Nanobody variants against a DUF371 domain-containing protein

The target is a DUF371 domain-containing protein from the archaeal order Methanobacteriales. Its site combines a helical surface with neighbouring loops, and the binder is a nanobody. All structures here are computed rather than measured, as is every gain, loss or tie.

Target sequence: MNFKIKAKGHKNVLSLHKSTFEITKDKDLSLSGDCIIGLDIDKCMLDFPKEFKEKLANDETIVTVKLKSPNAYDEIVGYGHHDLTLDHPTDIVCRKSDFICSRTLMIKSDKAAIDLNRDLIEDLANGESLDVEIILS

Starting nanobody: ELQLVESGGGLVQAGGSLTVSCAASGRPIRPFYMGWSRQAPGKERELVAVIKRNGSTSYADTVKGRFTISRDNAKNTLYLQMNSLKPEDTAMYYCAALSMRGPAYLYWGQGTQVTVSG

The two are predicted to dock like this:
Amino acid sequence: MNFKIKAKGHKNVLSLHKSTFEITKDKDLSLSGDCIIGLDIDKCMLDFPKEFKEKLANDETIVTVKLKSPNAYDEIVGYGHHDLTLDHPTDIVCRKSDFICSRTLMIKSDKAAIDLNRDLIEDLANGESLDVEIILS
Amino acid sequence: ELQLVESGGGLVQAGGSLTVSCAASGRPIRPFYMGWSRQAPGKERELVAVIKRNGSTSYADTVKGRFTISRDNAKNTLYLQMNSLKPEDTAMYYCAALSMRGPAYLYWGQGTQVTVSG
């Protein structure tokens, strides 16, 4: 079961946050937003099919996030959780911790923003496109 | 290993100008994103300027139009030109280098103090 999102980079993407990374419908980014890697997303949590939300809201679900830019690729693995609300209208956040809020897609992520492939981040810092695929298993 | 040493800090009157420098040694700076951060007493460190490997720059809103970051890869040196200085610019200024190969890694200098009076 998968879900695909298209995002855009931004010149201010640095991807230095130690515990999270984020994609958002917002179109602008300051230097202080060091978790945000993708902007202007075409779909958000409200667009998840019912069956996708049900699978994701389960403690045993393994979540794989695949990131692809024109020149690079990364893959991040984490877990679903039964308390995920999956109803945020703009933001999707992956967390190394087990903290849950309305923005949370997955917890216990093996990578945060600072851990992502820097060739991927350089593409995004040049304003290039980002393809996001969320895979549930 | 990459080492960063800042210099050029000091006392300056409000409205004045100052250039701080960062001399790098051990490795060329060419493959790094370079930046300046500042930390005022009791505050969090704030990234104020970044210059990428390709020479493109970004600034925090609080310094945009007043500060100019530049790099000289041949001299292995980073600069910050600060104009129209205000008392709120008073801080310790740190040079930073971000590795863009392999895992992200931040190198920091020990800082240079800038004090704006008036």

Numbering is sequential along each chain and follows no antibody scheme. The target's helices contribute Ile114, Arg118, Asp119, Ile121, Glu122, Ala125 and Asn126 to the site, and its loops add Lys11, Asn12, Val13, Leu14, Leu16 and Leu31. Each mutant is made from the best design so far, initially the starting nanobody, and compared with it. All edits are on the binder.

The short version for Pro28 to Thr with Pro103 to Thr: likely far worse binding. Pro28 in CDR1 has no stable target contact, and Pro103 in CDR3 only grazes the target's Arg118. The mutant cannot be placed reliably on the target. Proline restricts the backbone, so either edit might disturb a loop's shape.

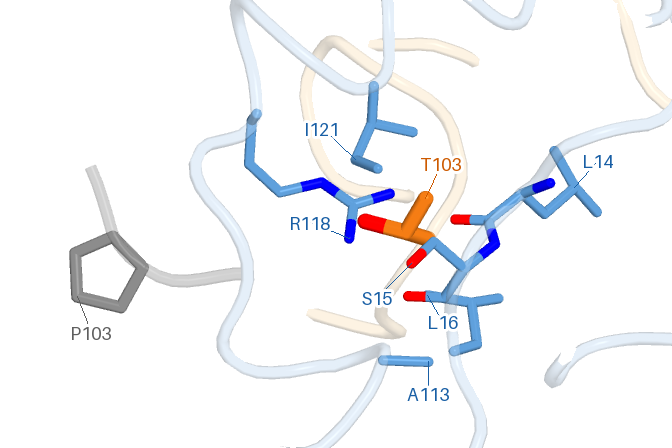
Pro103 to Thr, overlaid on the earlier pose near target Leu14, Leu16 and Arg118, with the old side chain gray, the new one orange and target residues blue. Dashes in these pictures mark polar contacts in a single prediction; the text counts only contacts that most of the models share.

The next mutant tries Lys52 to Arg and Met100 to Leu; modelled binding drops. In CDR2, Lys52 hydrogen-bonds to the target backbone at Lys11 and Ala125, whereas arginine bonds to Lys11 and Val13 and merely rests against Ala125. In CDR3, position 100 trades contact with target Glu122 for Arg118. Either change could loosen the hold on the helix.

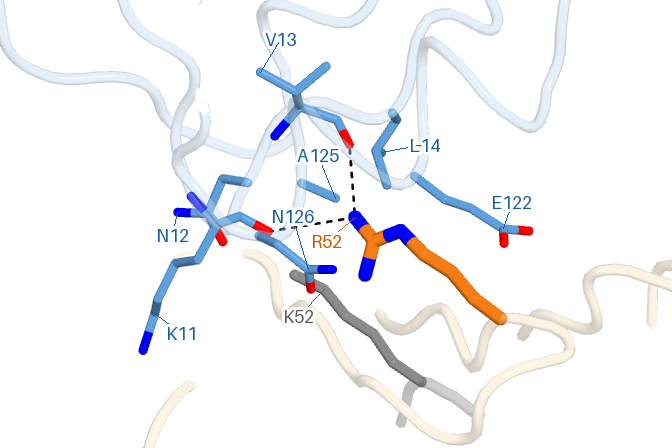
Lys52 to Arg, with target Lys11, Val13 and Ala125 among the residues shown.

With Arg53 to Lys and Ser99 to Val, the predicted complex seems more loosely bound. Lysine keeps the salt bridge to target Glu122, and valine, like serine, only brushes target Arg118. The contacts do not explain the loss, although arginine's broad guanidinium group may pair better with a carboxylate.

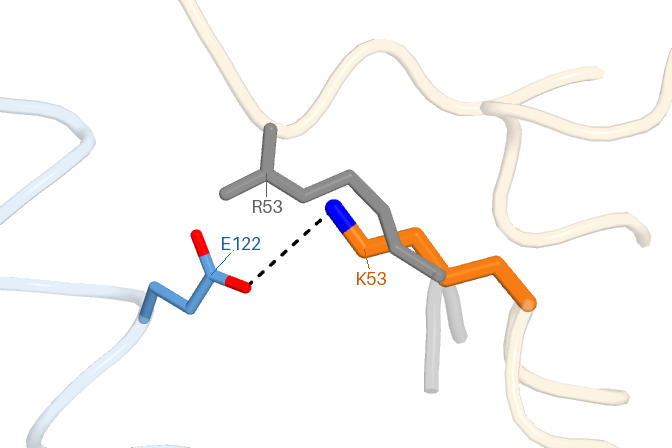
Arg53 to Lys beside target Glu122.

Gly102 to Glu on the binder lowers predicted affinity relative to the best design so far. Glycine lightly touches target Arg118. Glutamate gains a hydrogen bond to the backbone of target Asn117 but lies near the target's negative Asp74, and binder Val50 loses contact with target Leu14. Repulsion, or the loss of glycine's backbone freedom, may outweigh the new bond.

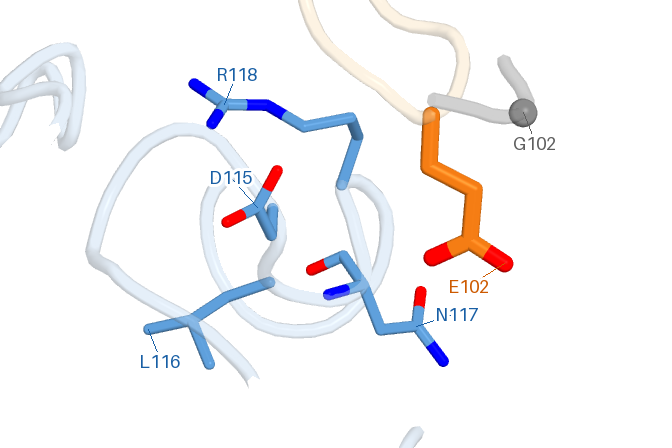
Gly102 to Glu beside target Asp115, Leu116, Asn117 and Arg118.

For Tyr33 to Arg with Pro103 to Glu, the prediction is far worse binding. Tyr33 in CDR1 hydrogen-bonds to target Glu122, while Pro103 sits at the fringe of target Arg118. Both new charges look complementary to those neighbours, yet no dependable pose emerges. Losing the ring, the proline or both may be responsible.

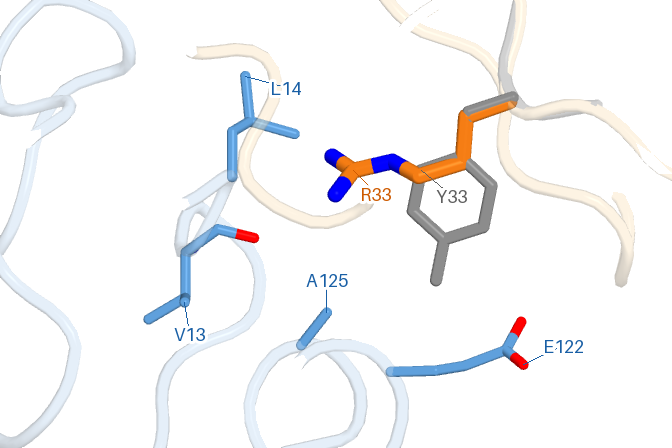
Tyr33 to Arg, overlaid on the earlier pose near target Val13, Leu14, Glu122 and Ala125.

Arg30 to Pro and Tyr59 to Arg are tried together; modelled binding rises. Position 30 has no lasting target contact before or after, and position 59 only skims target Leu31 in both forms. Elsewhere, binder Tyr33 takes over from Val50 in contacting target Leu14. Proline may help set the shape of CDR1, but the edits are not separated here. Both are carried forward.

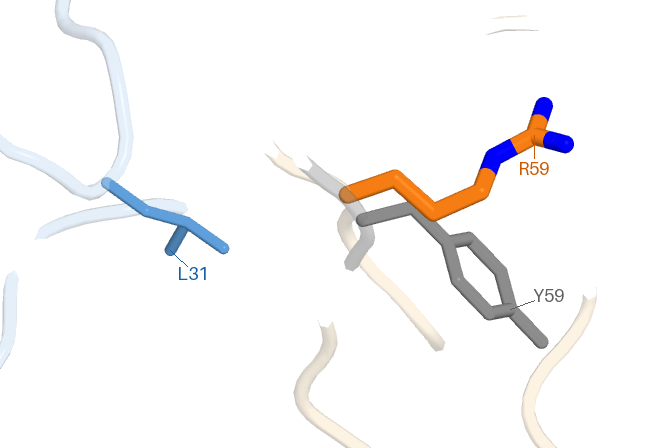
Tyr59 to Arg beside target Leu31.

With Tyr33 to Asn and Ser99 to Arg, the computed complex seems far more loosely bound. Tyrosine lies against target Leu14 and hydrogen-bonds to Glu122, and the shorter asparagine keeps neither contact. Position 99 loses its light touch on target Arg118, and the pose shifts. The missing ring is a plausible cause, though Arg99 could contribute.

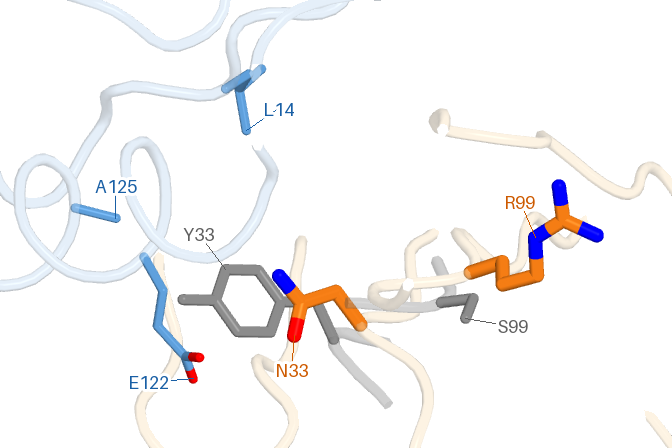
Tyr33 to Asn and Ser99 to Arg, shown with target Leu14, Glu122 and Ala125.

The mutant carrying Leu98 to Ile and Met100 to Trp has lower predicted affinity than the best design so far. Isoleucine preserves the contact with target Leu16. Where methionine leans on target Glu122, tryptophan spreads across Arg118, Ile121 and Glu122 and hydrogen-bonds to the Arg118 backbone. These broader contacts do not explain the decline; the bulky ring or isoleucine's branching near the backbone might strain CDR3.

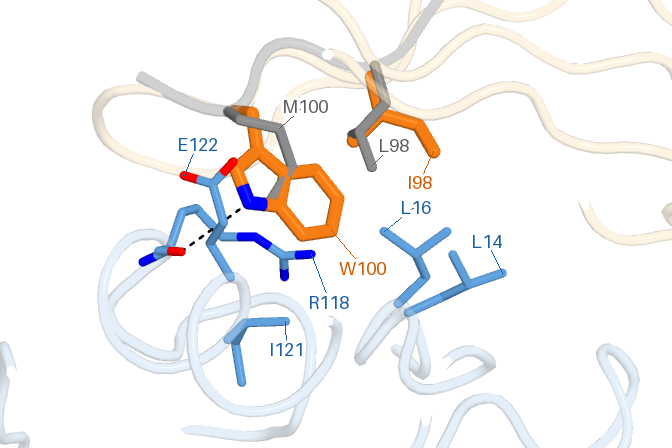
Leu98 to Ile and Met100 to Trp, with target Leu14, Leu16, Arg118, Ile121 and Glu122.

The short version for Ser58 to Trp with Pro103 to Glu: binding is expected to be far worse. Ser58 hydrogen-bonds to target Asn12 and sits against Leu31, a spot that may be too tight for tryptophan. The mutant has no trustworthy pose to confirm this, and removing Pro103, near target Arg118, could also account for the result.

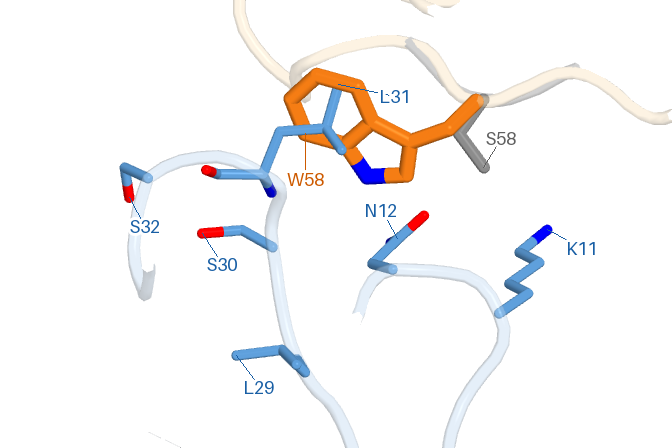
Ser58 to Trp, overlaid on the earlier pose near target Lys11, Asn12 and Leu31.

Next come Lys52 to Gly and Met100 to Asp; modelled binding drops sharply. No reliable pose is found. Glycine cannot supply lysine's side-chain hydrogen bonds to the target backbone at Lys11 and Ala125, and aspartate would put a negative charge where methionine meets target Glu122. Either could be damaging.

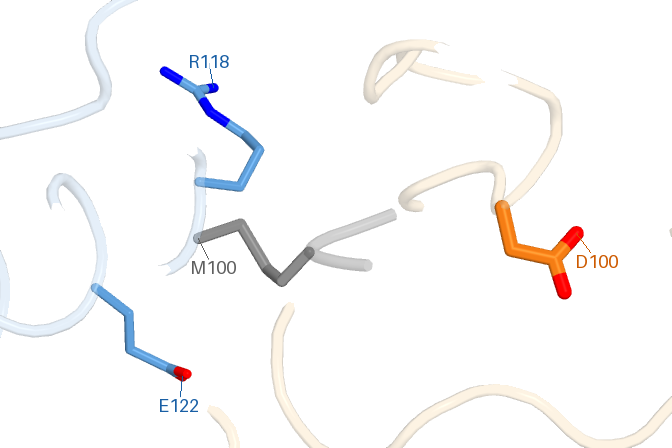
Met100 to Asp, overlaid on the earlier pose near target Arg118 and Glu122.

With Pro28 to Thr alone, the predicted complex seems much more loosely bound. Neither residue makes a stable target contact, and binder Tyr33 even gains one with target Leu16, so the contacts offer no explanation. Pro28 may support the conformation of CDR1. Its loss could also have been enough to harm the first mutant.

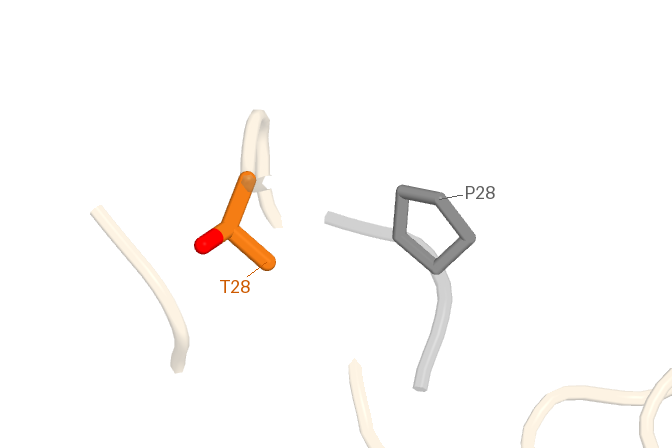
Pro28 to Thr, with the old binder overlaid on the new pose and no target residue near enough to draw.

Tyr33 to Trp on the binder raises predicted affinity relative to the best design so far. Tyrosine touches target Leu14 and hydrogen-bonds to Glu122. Tryptophan gives up that bond but lies across Leu14, Glu122 and Ala125, suggesting that the larger ring better covers the surface between loop and helix. Trp33 is carried forward.

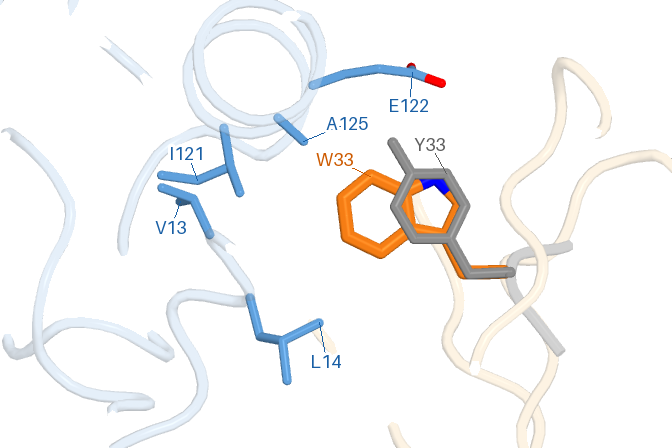
Tyr33 to Trp among target Val13, Leu14, Ile121, Glu122 and Ala125.

For Pro31 to Thr with Ser99 to Arg, the prediction is better binding. Position 31 makes no lasting target contact either way, and position 99 still only grazes target Arg118. Binder Trp33, however, gains a hydrogen bond to target Glu122, perhaps through a small loop adjustment. Both edits are kept, and neither can be credited alone. That Arg99 is tolerated here points to Asn33 as the likelier problem in their earlier pairing.

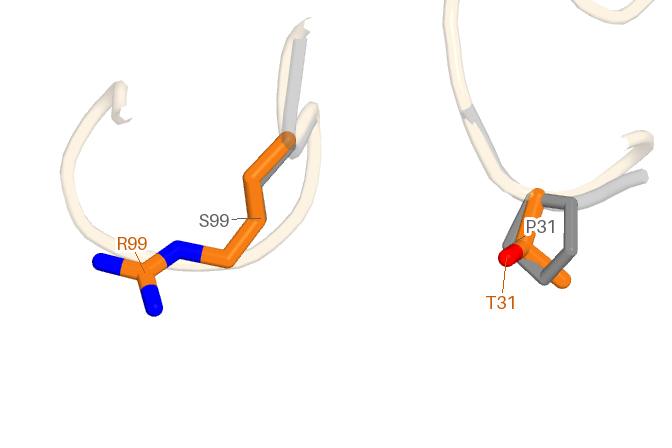
Pro31 to Thr and Ser99 to Arg, with no target residue near enough to draw.

Trp33 to Tyr is tried on this background; modelled binding drops steeply. Tyrosine still meets target Leu14, Glu122 and Ala125, but the hydrogen bond to Glu122 disappears, as does one between binder Asn54 and target Asn126. The indole appears to combine surface coverage with a well-placed hydrogen-bond donor in a way tyrosine cannot here.

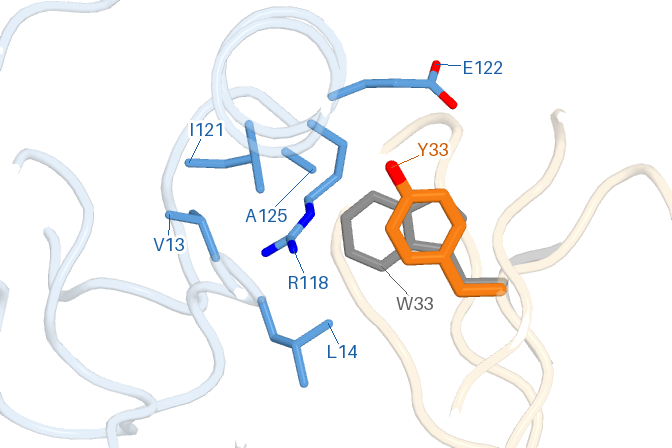
Trp33 to Tyr, with target Leu14, Glu122 and Ala125 among the residues shown.

With Trp33 to Val, the computed complex seems far more loosely bound. Valine retains none of tryptophan's contacts with target Leu14, Glu122 and Ala125. Binder Lys52 gains packing against target Lys11, while binder Ser58 loses its contact with target Leu31. Hydrophobicity without reach is apparently insufficient at position 33.

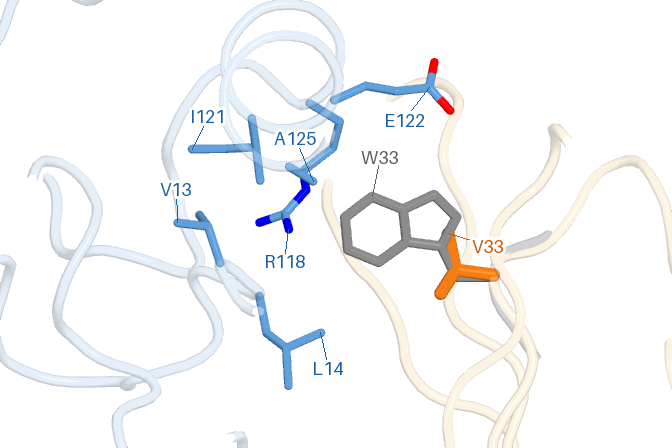
Trp33 to Val, shown with target Leu14, Ile121, Glu122 and Ala125.

The mutant carrying Ser56 to Ile and Arg59 to Tyr roughly matches the best design so far in predicted affinity, and is not adopted. Position 56 has no stable target contact in either form, and position 59 still only skims target Leu31. This hints that Pro30 mattered more than Arg59 in their joint gain, though Ile56 could mask a difference.

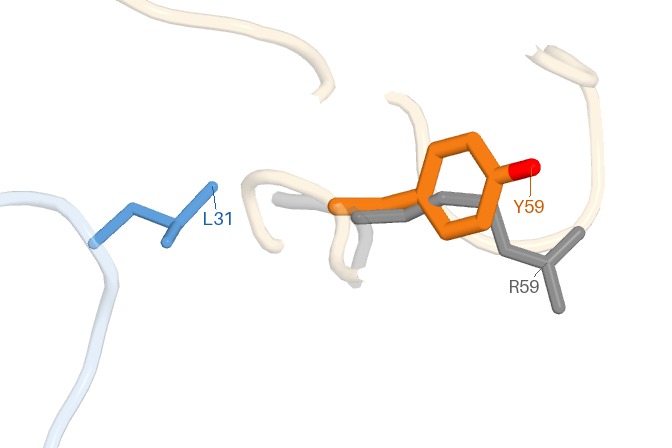
Arg59 to Tyr beside target Leu31.

The best design overall carries Arg30 to Pro, Pro31 to Thr, Tyr33 to Trp, Tyr59 to Arg and Ser99 to Arg. It is predicted to bind far better than the start, with a confidently modelled interface.

Final nanobody: ELQLVESGGGLVQAGGSLTVSCAASGRPIPTFWMGWSRQAPGKERELVAVIKRNGSTSRADTVKGRFTISRDNAKNTLYLQMNSLKPEDTAMYYCAALRMRGPAYLYWGQGTQVTVSG

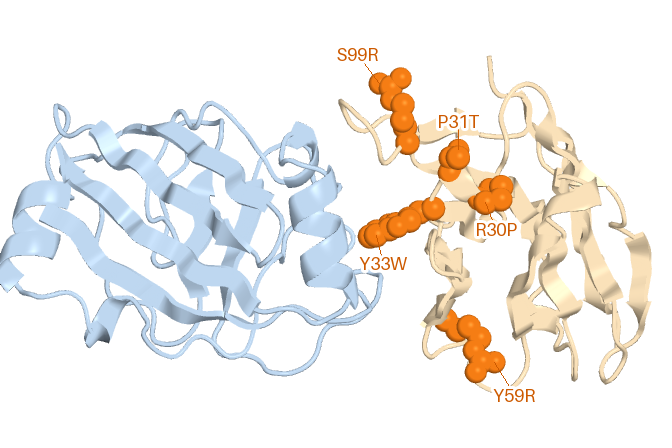
The final complex, with the target pale blue, the binder pale orange and side chains that differ from the start as orange spheres.

Against this target, the predictions favor a large aromatic side chain at binder position 33. Tryptophan fares best of those tried, covering target Leu14 and Ala125 while hydrogen-bonding to Glu122. That glutamate also takes a salt bridge from binder Arg53 and contact from the flexible Met100. In CDR2, the favored design keeps polar side chains: Lys52 for the target backbone at Lys11 and Ala125, Asn54 for target Asn126, and the small Ser58 for target Asn12. Nonpolar contacts complete the interface, with binder Leu47 and Val50 on target Leu31, Leu98 on target Leu16, and Ala104 on target Arg118.

The predictions disfavor a small side chain at binder position 33, glutamate at 102, and threonine in place of Pro28, even though that proline makes no stable contact. They also favor leaving Lys52, Arg53, Ser58, Leu98, Met100 and Pro103 alone, with less certainty because each is changed only alongside another edit.